# Side chains at the interface: a minibinder for pyridoxamine 5'-phosphate oxidase

Our target is pyridoxamine 5'-phosphate oxidase from Nocardioidaceae: MVLNDIECWELLQSRPVGRIAWFGLQGVSVIPVNFEVADNAIVLRTTPYSMMARDSADRQVAFEVDLIDDEHHSGWSVLARGRCTRLHRSPDTPGPWVTGPRILGMRIEVQSISGRRILQPDKD

We start from this 63-residue minibinder: DSLKELLDWLEENSPSADLTVIVLKELLDMLENGEGGVSDEEREENKRSIVRFLEDEGIIPKN

Predicted starting complex, target first:
Amino acid sequence: MVLNDIECWELLQSRPVGRIAWFGLQGVSVIPVNFEVADNAIVLRTTPYSMMARDSADRQVAFEVDLIDDEHHSGWSVLARGRCTRLHRSPDTPGPWVTGPRILGMRIEVQSISGRRILQPDKD
Amino acid sequence: DSLKELLDWLEENSPSADLTVIVLKELLDMLENGEGGVSDEEREENKRSIVRFLEDEGIIPKN
Repeated sequence: MVLNDIECWELLQSRPVGRIAWFGLQGVSVIPVNFEVADNAIVLRTTPYSMMARDSADRQVAFEVDLIDDEHHSGWSVLARGRCTRLHRSPDTPGPWVTGPRILGMRIEVQSISGRRILQPDKD
Repeated sequence: DSLKELLDWLEENSPSADLTVIVLKELLDMLENGEGGVSDEEREENKRSIVRFLEDEGIIPKN
């Protein structure tokens, strides 16, 4: 059962973890990440040393979230595509003992989103 | 073509929803639709990297 865009965004907001995938400098990368949804974008918080943030910036990425209910043989999957850009910390001046990376995370500007429900009712 | 067939087979024969295969199929579709504006050589290299990833994760056997 194909989902419309509104349903896809609602399902994305219902889960805290998804997978980001892209073609990077070392080839394909697929990484589970925590995320949130904001204004038709997917926002990722990464660690300061994440190679993901440096490698995925300004690239097309795929993003996937699902829920699989093994007990009822059902679930859903939402797939998004878009350009990944870096989120920067403001250039304000932290104290000298606080040294963090300027990149606070990543933002996927979603260009397309699609999804489906998987329903397997008892059948004869 | 053969890579899409491989990914289709992996998805069907791993019914516990190997999310890695699902997202790799999405990447292949993006690549074949010309998303990212890569050359033919880069496209083939990226296809090979999908195969290498499957091998490194133990999803398919190495050559």

The site lies mostly on the target's strands, where hydrophobic Ala21, Phe23, Val28, Val30, Ala62 and Leu79 sit alongside charged Arg19, Glu64, Asp66, Arg81 and Arg116. The binder meets them mainly through its second and third helices.

Every structure and outcome here is a computer prediction, not a laboratory measurement. Each candidate is built on the current lead, the best design so far, and compared with it. Substitutions are always in the binder.

## Asparagine 33 to glutamine, asparagine 46 to valine

Our first candidate is predicted to bind far worse. In the lead, Asn46 rests against the target's Phe23 and Asn33 grazes its Arg81. The candidate has no reliable placement, so we cannot trace the loss to either substitution.

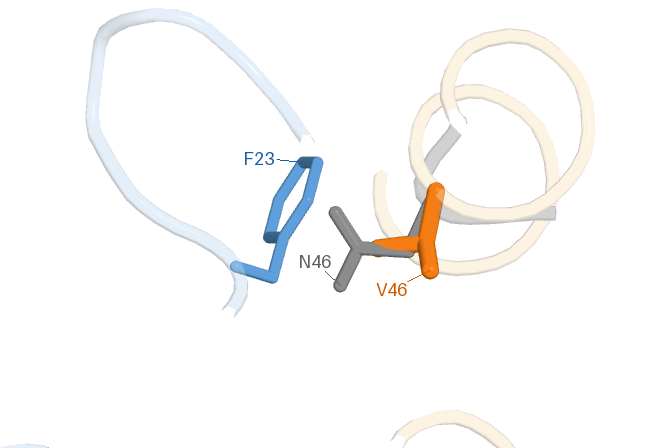
Asparagine 46 to valine beside Phe23, with the old side chain gray, the new one orange and the target blue. Dashes in these pictures mark polar contacts in a single prediction; the text goes by what most predictions agree on, which may be fewer bonds.

## Leucine 24 to phenylalanine, glutamate 26 to aspartate

This pair brings a large predicted loss. The lead's Glu26 forms a salt bridge with target Arg81, while its Leu24 brushes target Val28 and Val30. Aspartate may fall short, or phenylalanine may crowd the interface, but the new pose is too uncertain to tell.

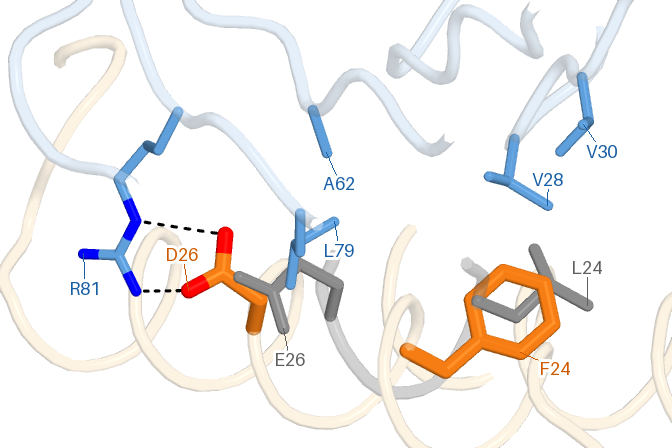
Glutamate 26 to aspartate and leucine 24 to phenylalanine, with target Val28, Val30 and Arg81.

## Methionine 30 to aspartate

Aspartate here is predicted to impair binding. From helix 2, methionine lies against target Gln60, Val61, Ala62 and Arg81. Aspartate trades that packing for a salt bridge to Arg81, while binder Glu35 loses its own. The charge apparently cannot replace the nonpolar surface.

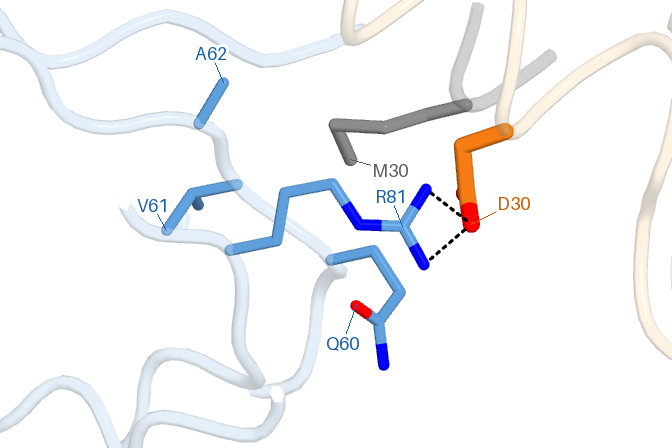
Methionine 30 to aspartate, with target Gln60, Val61, Ala62 and Arg81.

## Threonine 20 to glutamate

This candidate is expected to be a much weaker binder. Threonine only skims the target's Arg19, so you might imagine glutamate pairing with it, yet no dependable complex emerges. Perhaps a longer, charged side chain does not fit here.

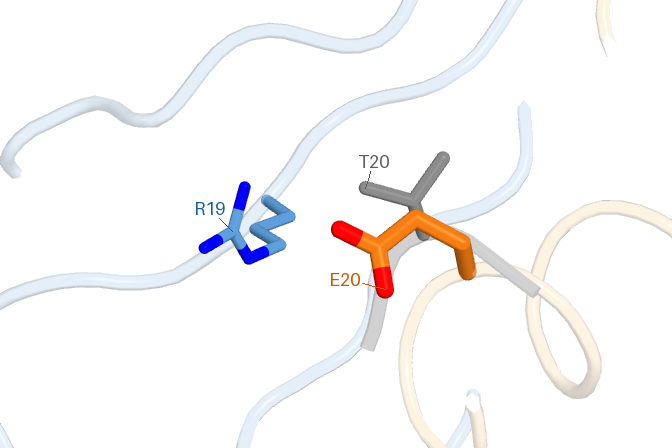
Threonine 20 to glutamate, near target Arg19.

## Threonine 20 to glutamate, glutamate 26 to phenylalanine

Together, these underperform badly in silico. The pose is uncertain, and phenylalanine cannot keep the salt bridge to target Arg81. But the substitution at 20 causes a large loss alone, so we cannot judge the ring separately.

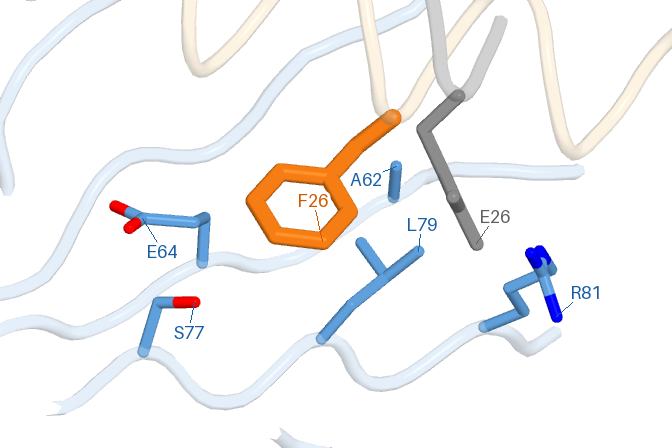
Glutamate 26 to phenylalanine, with target Ala62, Leu79 and Arg81.

## Aspartate 18 to arginine

Arginine is predicted to improve binding, and this becomes the current lead. Neither side chain holds a steady contact with the target, so contacts do not explain the gain. Reversing the charge may suit the acidic region around target Asp70.

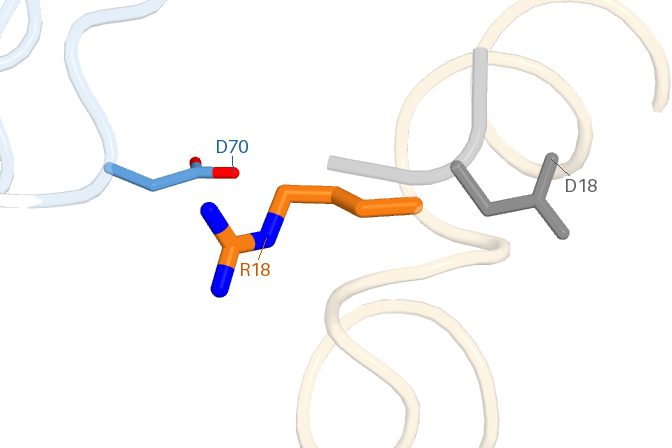
Aspartate 18 to arginine, with target Asp70.

## Glutamate 26 to methionine, leucine 27 to tryptophan, glycine 36 to tyrosine

Here the predicted loss is large. The lead's Leu27 nestles among target Ala21, Trp22, Phe23 and Val28, where tryptophan may be too bulky. Methionine gives up the bridge to target Arg81, and tyrosine enlarges a loop residue near target Gln60. Without a trustworthy pose, all three remain suspects.

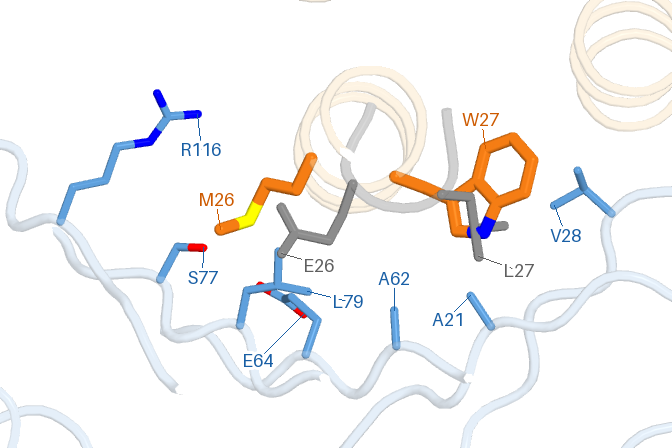
Leucine 27 to tryptophan and glutamate 26 to methionine, with target Ala21, Val28, Ala62 and Leu79.

## Leucine 27 to aspartate, aspartate 29 to glutamate, glutamate 35 to aspartate

The candidate is predicted to bind far worse, with no convincing pose. Aspartate at 27 would push a charge into a hydrophobic patch, which is probably costly. The other substitutions resize two acids that both pair with target Arg81.

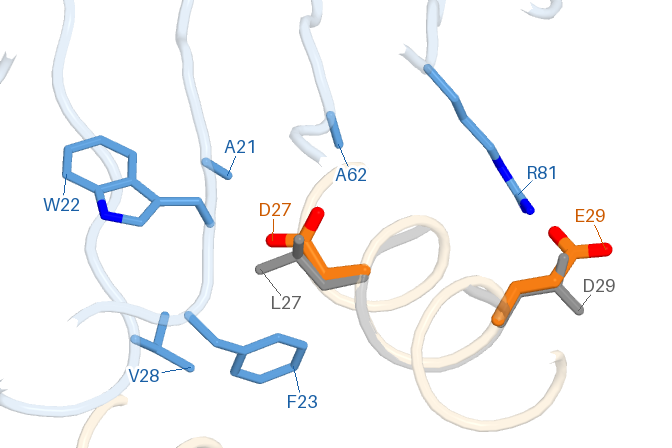
Leucine 27 to aspartate and aspartate 29 to glutamate, overlaid on the earlier pose near target Phe23 and Arg81.

## Leucine 24 to valine, leucine 27 to arginine, asparagine 46 to arginine

These are predicted to impair binding severely, leaving the placement unresolved. The lead's Leu27 and Asn46 both touch target Phe23, whose nonpolar surroundings may not accept two charges. Valine may also withdraw a light contact with target Val28 and Val30.

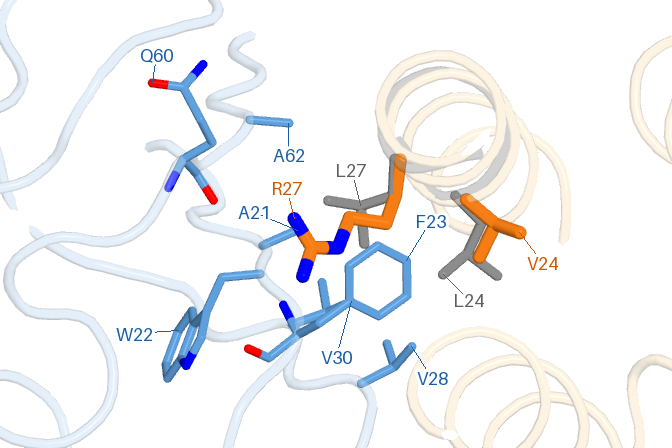
Leucine 27 to arginine and leucine 24 to valine, overlaid on the earlier pose near target Phe23, Val28 and Val30.

## Leucine 27 to methionine, glycine 36 to phenylalanine

This candidate outperforms the lead in silico, and we carry both substitutions forward. Methionine keeps the contacts with target Ala21, Trp22 and Phe23, while binder Leu24 takes over at target Val28. Where glycine hardly reaches target Gln60, phenylalanine covers both Gln60 and Phe23. That added packing plausibly helps, though we cannot divide the credit.

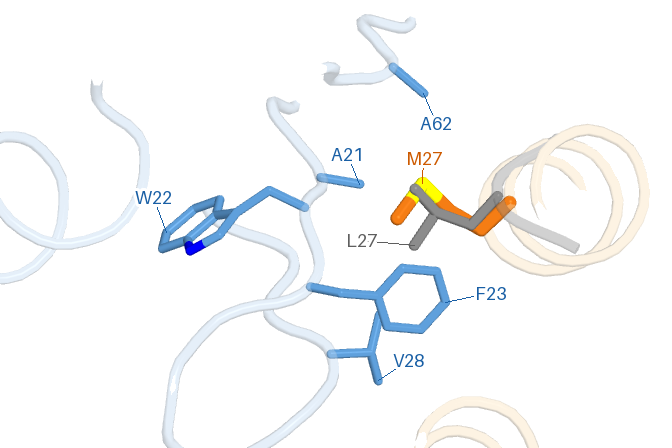
Leucine 27 to methionine, with target Ala21, Trp22 and Phe23.

## Serine 14 to isoleucine, asparagine 46 to lysine, asparagine 63 to glutamine

Predicted binding is essentially unchanged, so the current lead stays. Lysine leans on target Phe23 as asparagine does, and binder loop positions 14 and 63 have no lasting target contact before or after.

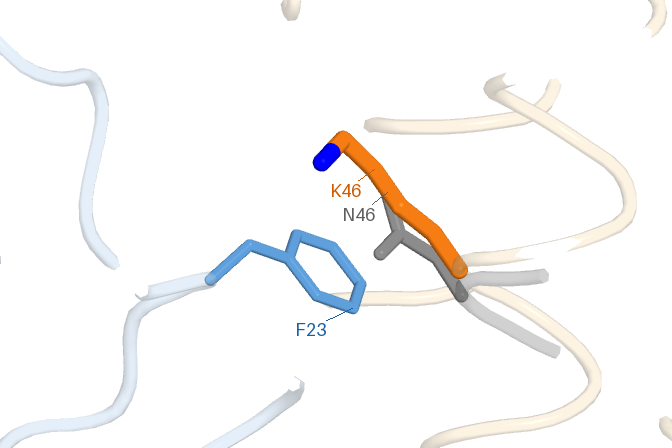
Asparagine 46 to lysine, beside target Phe23.

## Glutamate 11 to isoleucine, isoleucine 22 to threonine, phenylalanine 53 to arginine

The result is a predicted loss. Position 11 gives up its salt bridge with target Arg116, and threonine loosens the packing on target Leu79. Arginine still lies over target Val28 and Val30 and adds a hydrogen bond to the latter's backbone, which apparently does not compensate.

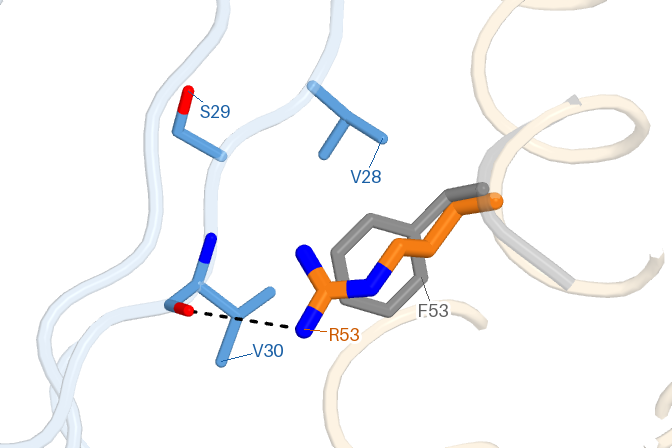
Phenylalanine 53 to arginine, with target Val28, Ser29 and Val30.

## Isoleucine 22 to methionine, methionine 27 to isoleucine

This swap is expected to give a weaker binder. Position 22 shifts from target Leu79 to Ser77 and Ile118, while position 27 keeps its partners and adds target Val28. Both stay hydrophobic, so shape may be what matters.

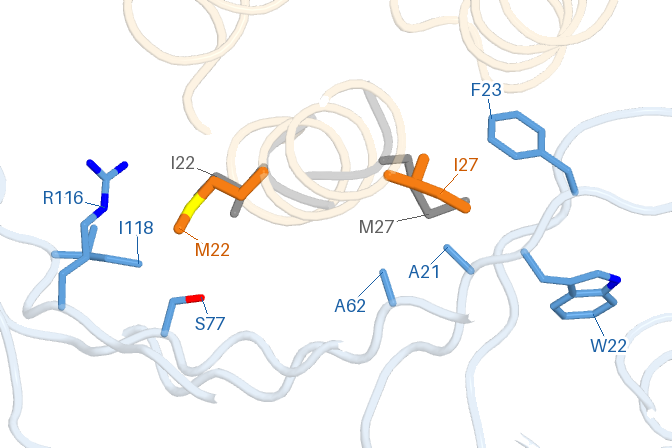
Methionine 27 to isoleucine and isoleucine 22 to methionine, with target Phe23, Ser77 and Ile118.

## Serine 49 to isoleucine

Isoleucine underperforms in silico. From helix 3, serine touches target Gly27 and hydrogen-bonds to the backbone of target Val28. Isoleucine adds contact with target Phe23 but cannot make that bond, and binder Leu24 and Ile50 lose their packing on Val28. A small polar group seems to fit better.

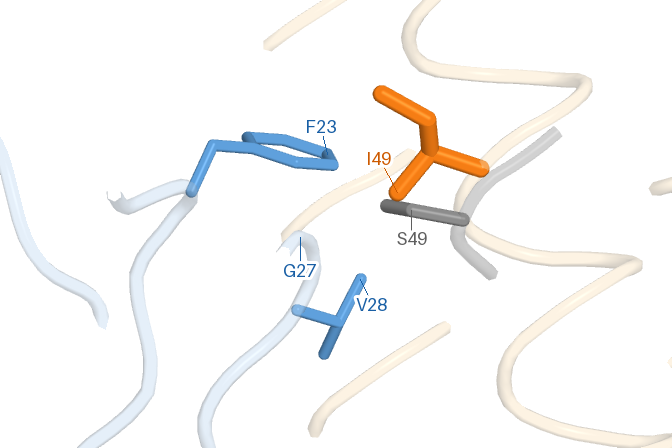
Serine 49 to isoleucine, with target Phe23, Gly27 and Val28.

## Glutamate 26 to tryptophan, phenylalanine 36 to leucine, arginine 52 to leucine

We see a large predicted loss. Positions 26 and 36 keep their packing partners, but look at the polar contacts. Binder positions 26 and 29 both lose salt bridges to target Arg81, and position 52 loses its hydrogen bond to the backbone of target Gln26. Nonpolar contact probably cannot stand in for these.

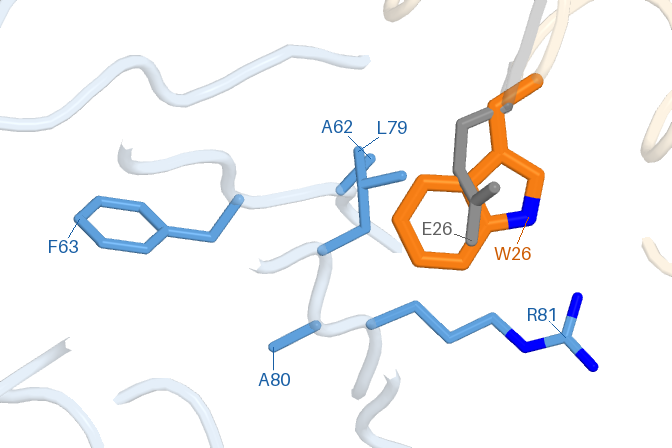
Glutamate 26 to tryptophan, with target Ala62, Leu79 and Arg81.

## Leucine 19 to serine, leucine 28 to tyrosine, glutamate 32 to methionine

This trio is predicted to bind better and becomes the current lead. Leucine at 19 lies against target Asp66 and Ile68, whereas serine hydrogen-bonds to Asp66 and touches target Arg19. The binder's Arg18 now reaches target Ile68 and pairs with Asp70, although binder Asp29 loses its bridge to target Arg81. Positions 28 and 32 make no steady target contact, so serine is a plausible contributor, but it is not tested alone.

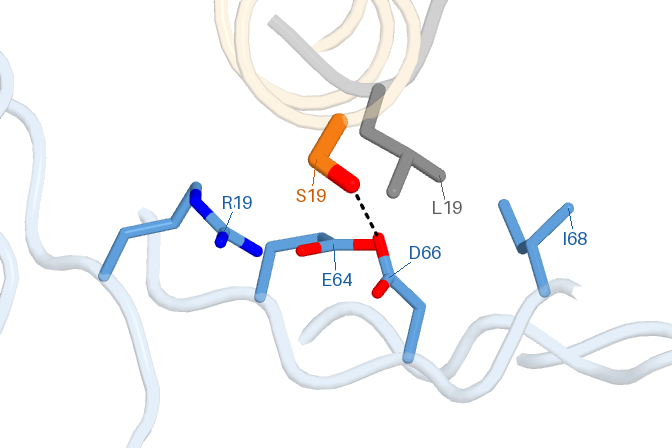
Leucine 19 to serine, with target Arg19, Asp66 and Ile68.

## Methionine 30 to leucine

Leucine is predicted to impair binding. It still contacts target Arg81, but binder Val23 loses target Arg19 and Ala21, and binder Glu26 loses target Ala62. The branched side chain may seat helix 2 less snugly.

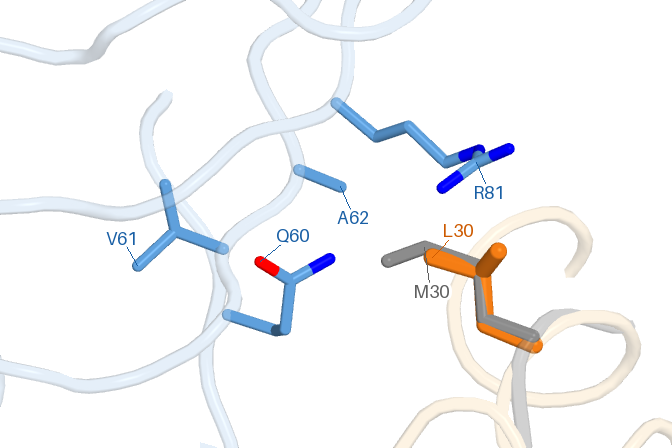
Methionine 30 to leucine, with target Ala62 and Arg81.

## Phenylalanine 36 to aspartate

This candidate is expected to be a weaker binder. The ring covers target Phe23 and Gln60, which aspartate scarcely reaches. Because this substitution comes alone, it supports the idea that the ring's packing is useful.

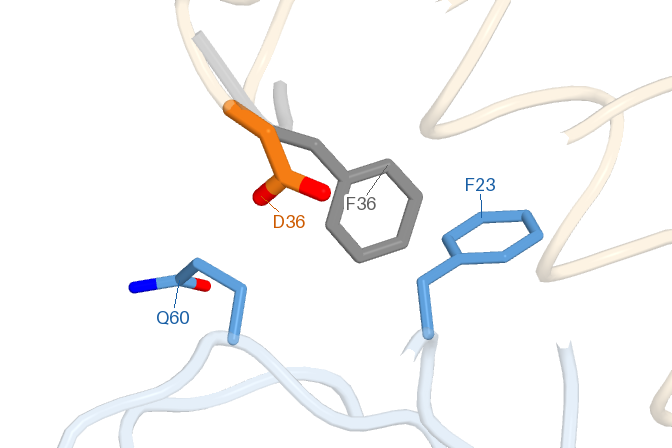
Phenylalanine 36 to aspartate, with target Phe23 and Gln60.

## Leucine 31 to tryptophan, phenylalanine 36 to histidine

The pair underperforms by a wide margin in silico. Tryptophan keeps leucine's contact with target Phe23, but histidine holds neither that residue nor target Gln60. The bulky indole may displace the loop, or histidine may be too polar.

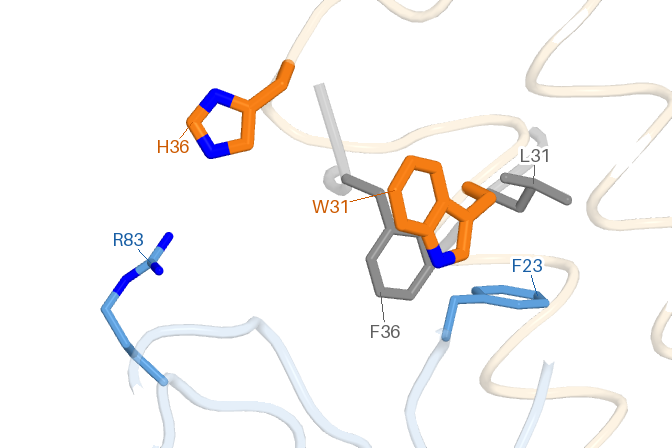
Phenylalanine 36 to histidine and leucine 31 to tryptophan near target Phe23 and Arg83, with the old binder overlaid on the new pose.

## What this target wants from a binder

The best design carries Arg18, Ser19, Met27, Tyr28, Met32 and Phe36, and is predicted to bind far better than the start, with a confidently modelled interface: DSLKELLDWLEENSPSARSTVIVLKEMYDMLMNGEFGVSDEEREENKRSIVRFLEDEGIIPKN

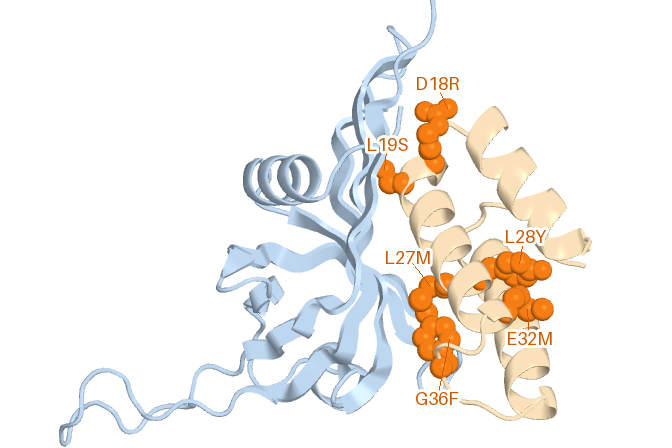
The final complex, with the target pale blue, the binder pale orange and side chains that differ from the start as orange spheres.

So what do the predictions favor? They favor a closely fitted hydrophobic center, with binder Ile22, Val23, Leu24, Met27 and Phe53 across the target's strands, and binder Leu31, Phe36 and Ile50 around target Phe23. At binder position 30, they prefer flexible methionine to leucine or aspartate.

Around that center, they favor matched polar partners: acids at binder positions 26 and 35 for target Arg81 and at 11 for target Arg116, arginine at 18 for target Asp70, and serine at 19 for target Asp66. Binder Ser49 and Arg52 add hydrogen bonds to the target's backbone.

Single substitutions argue against glutamate at binder position 20, aspartate at 36 and isoleucine at 49. With less certainty, since the substitutions come in groups, the predictions also disfavor a charge or a large ring at 27, and any tested replacement for the binder's Glu26.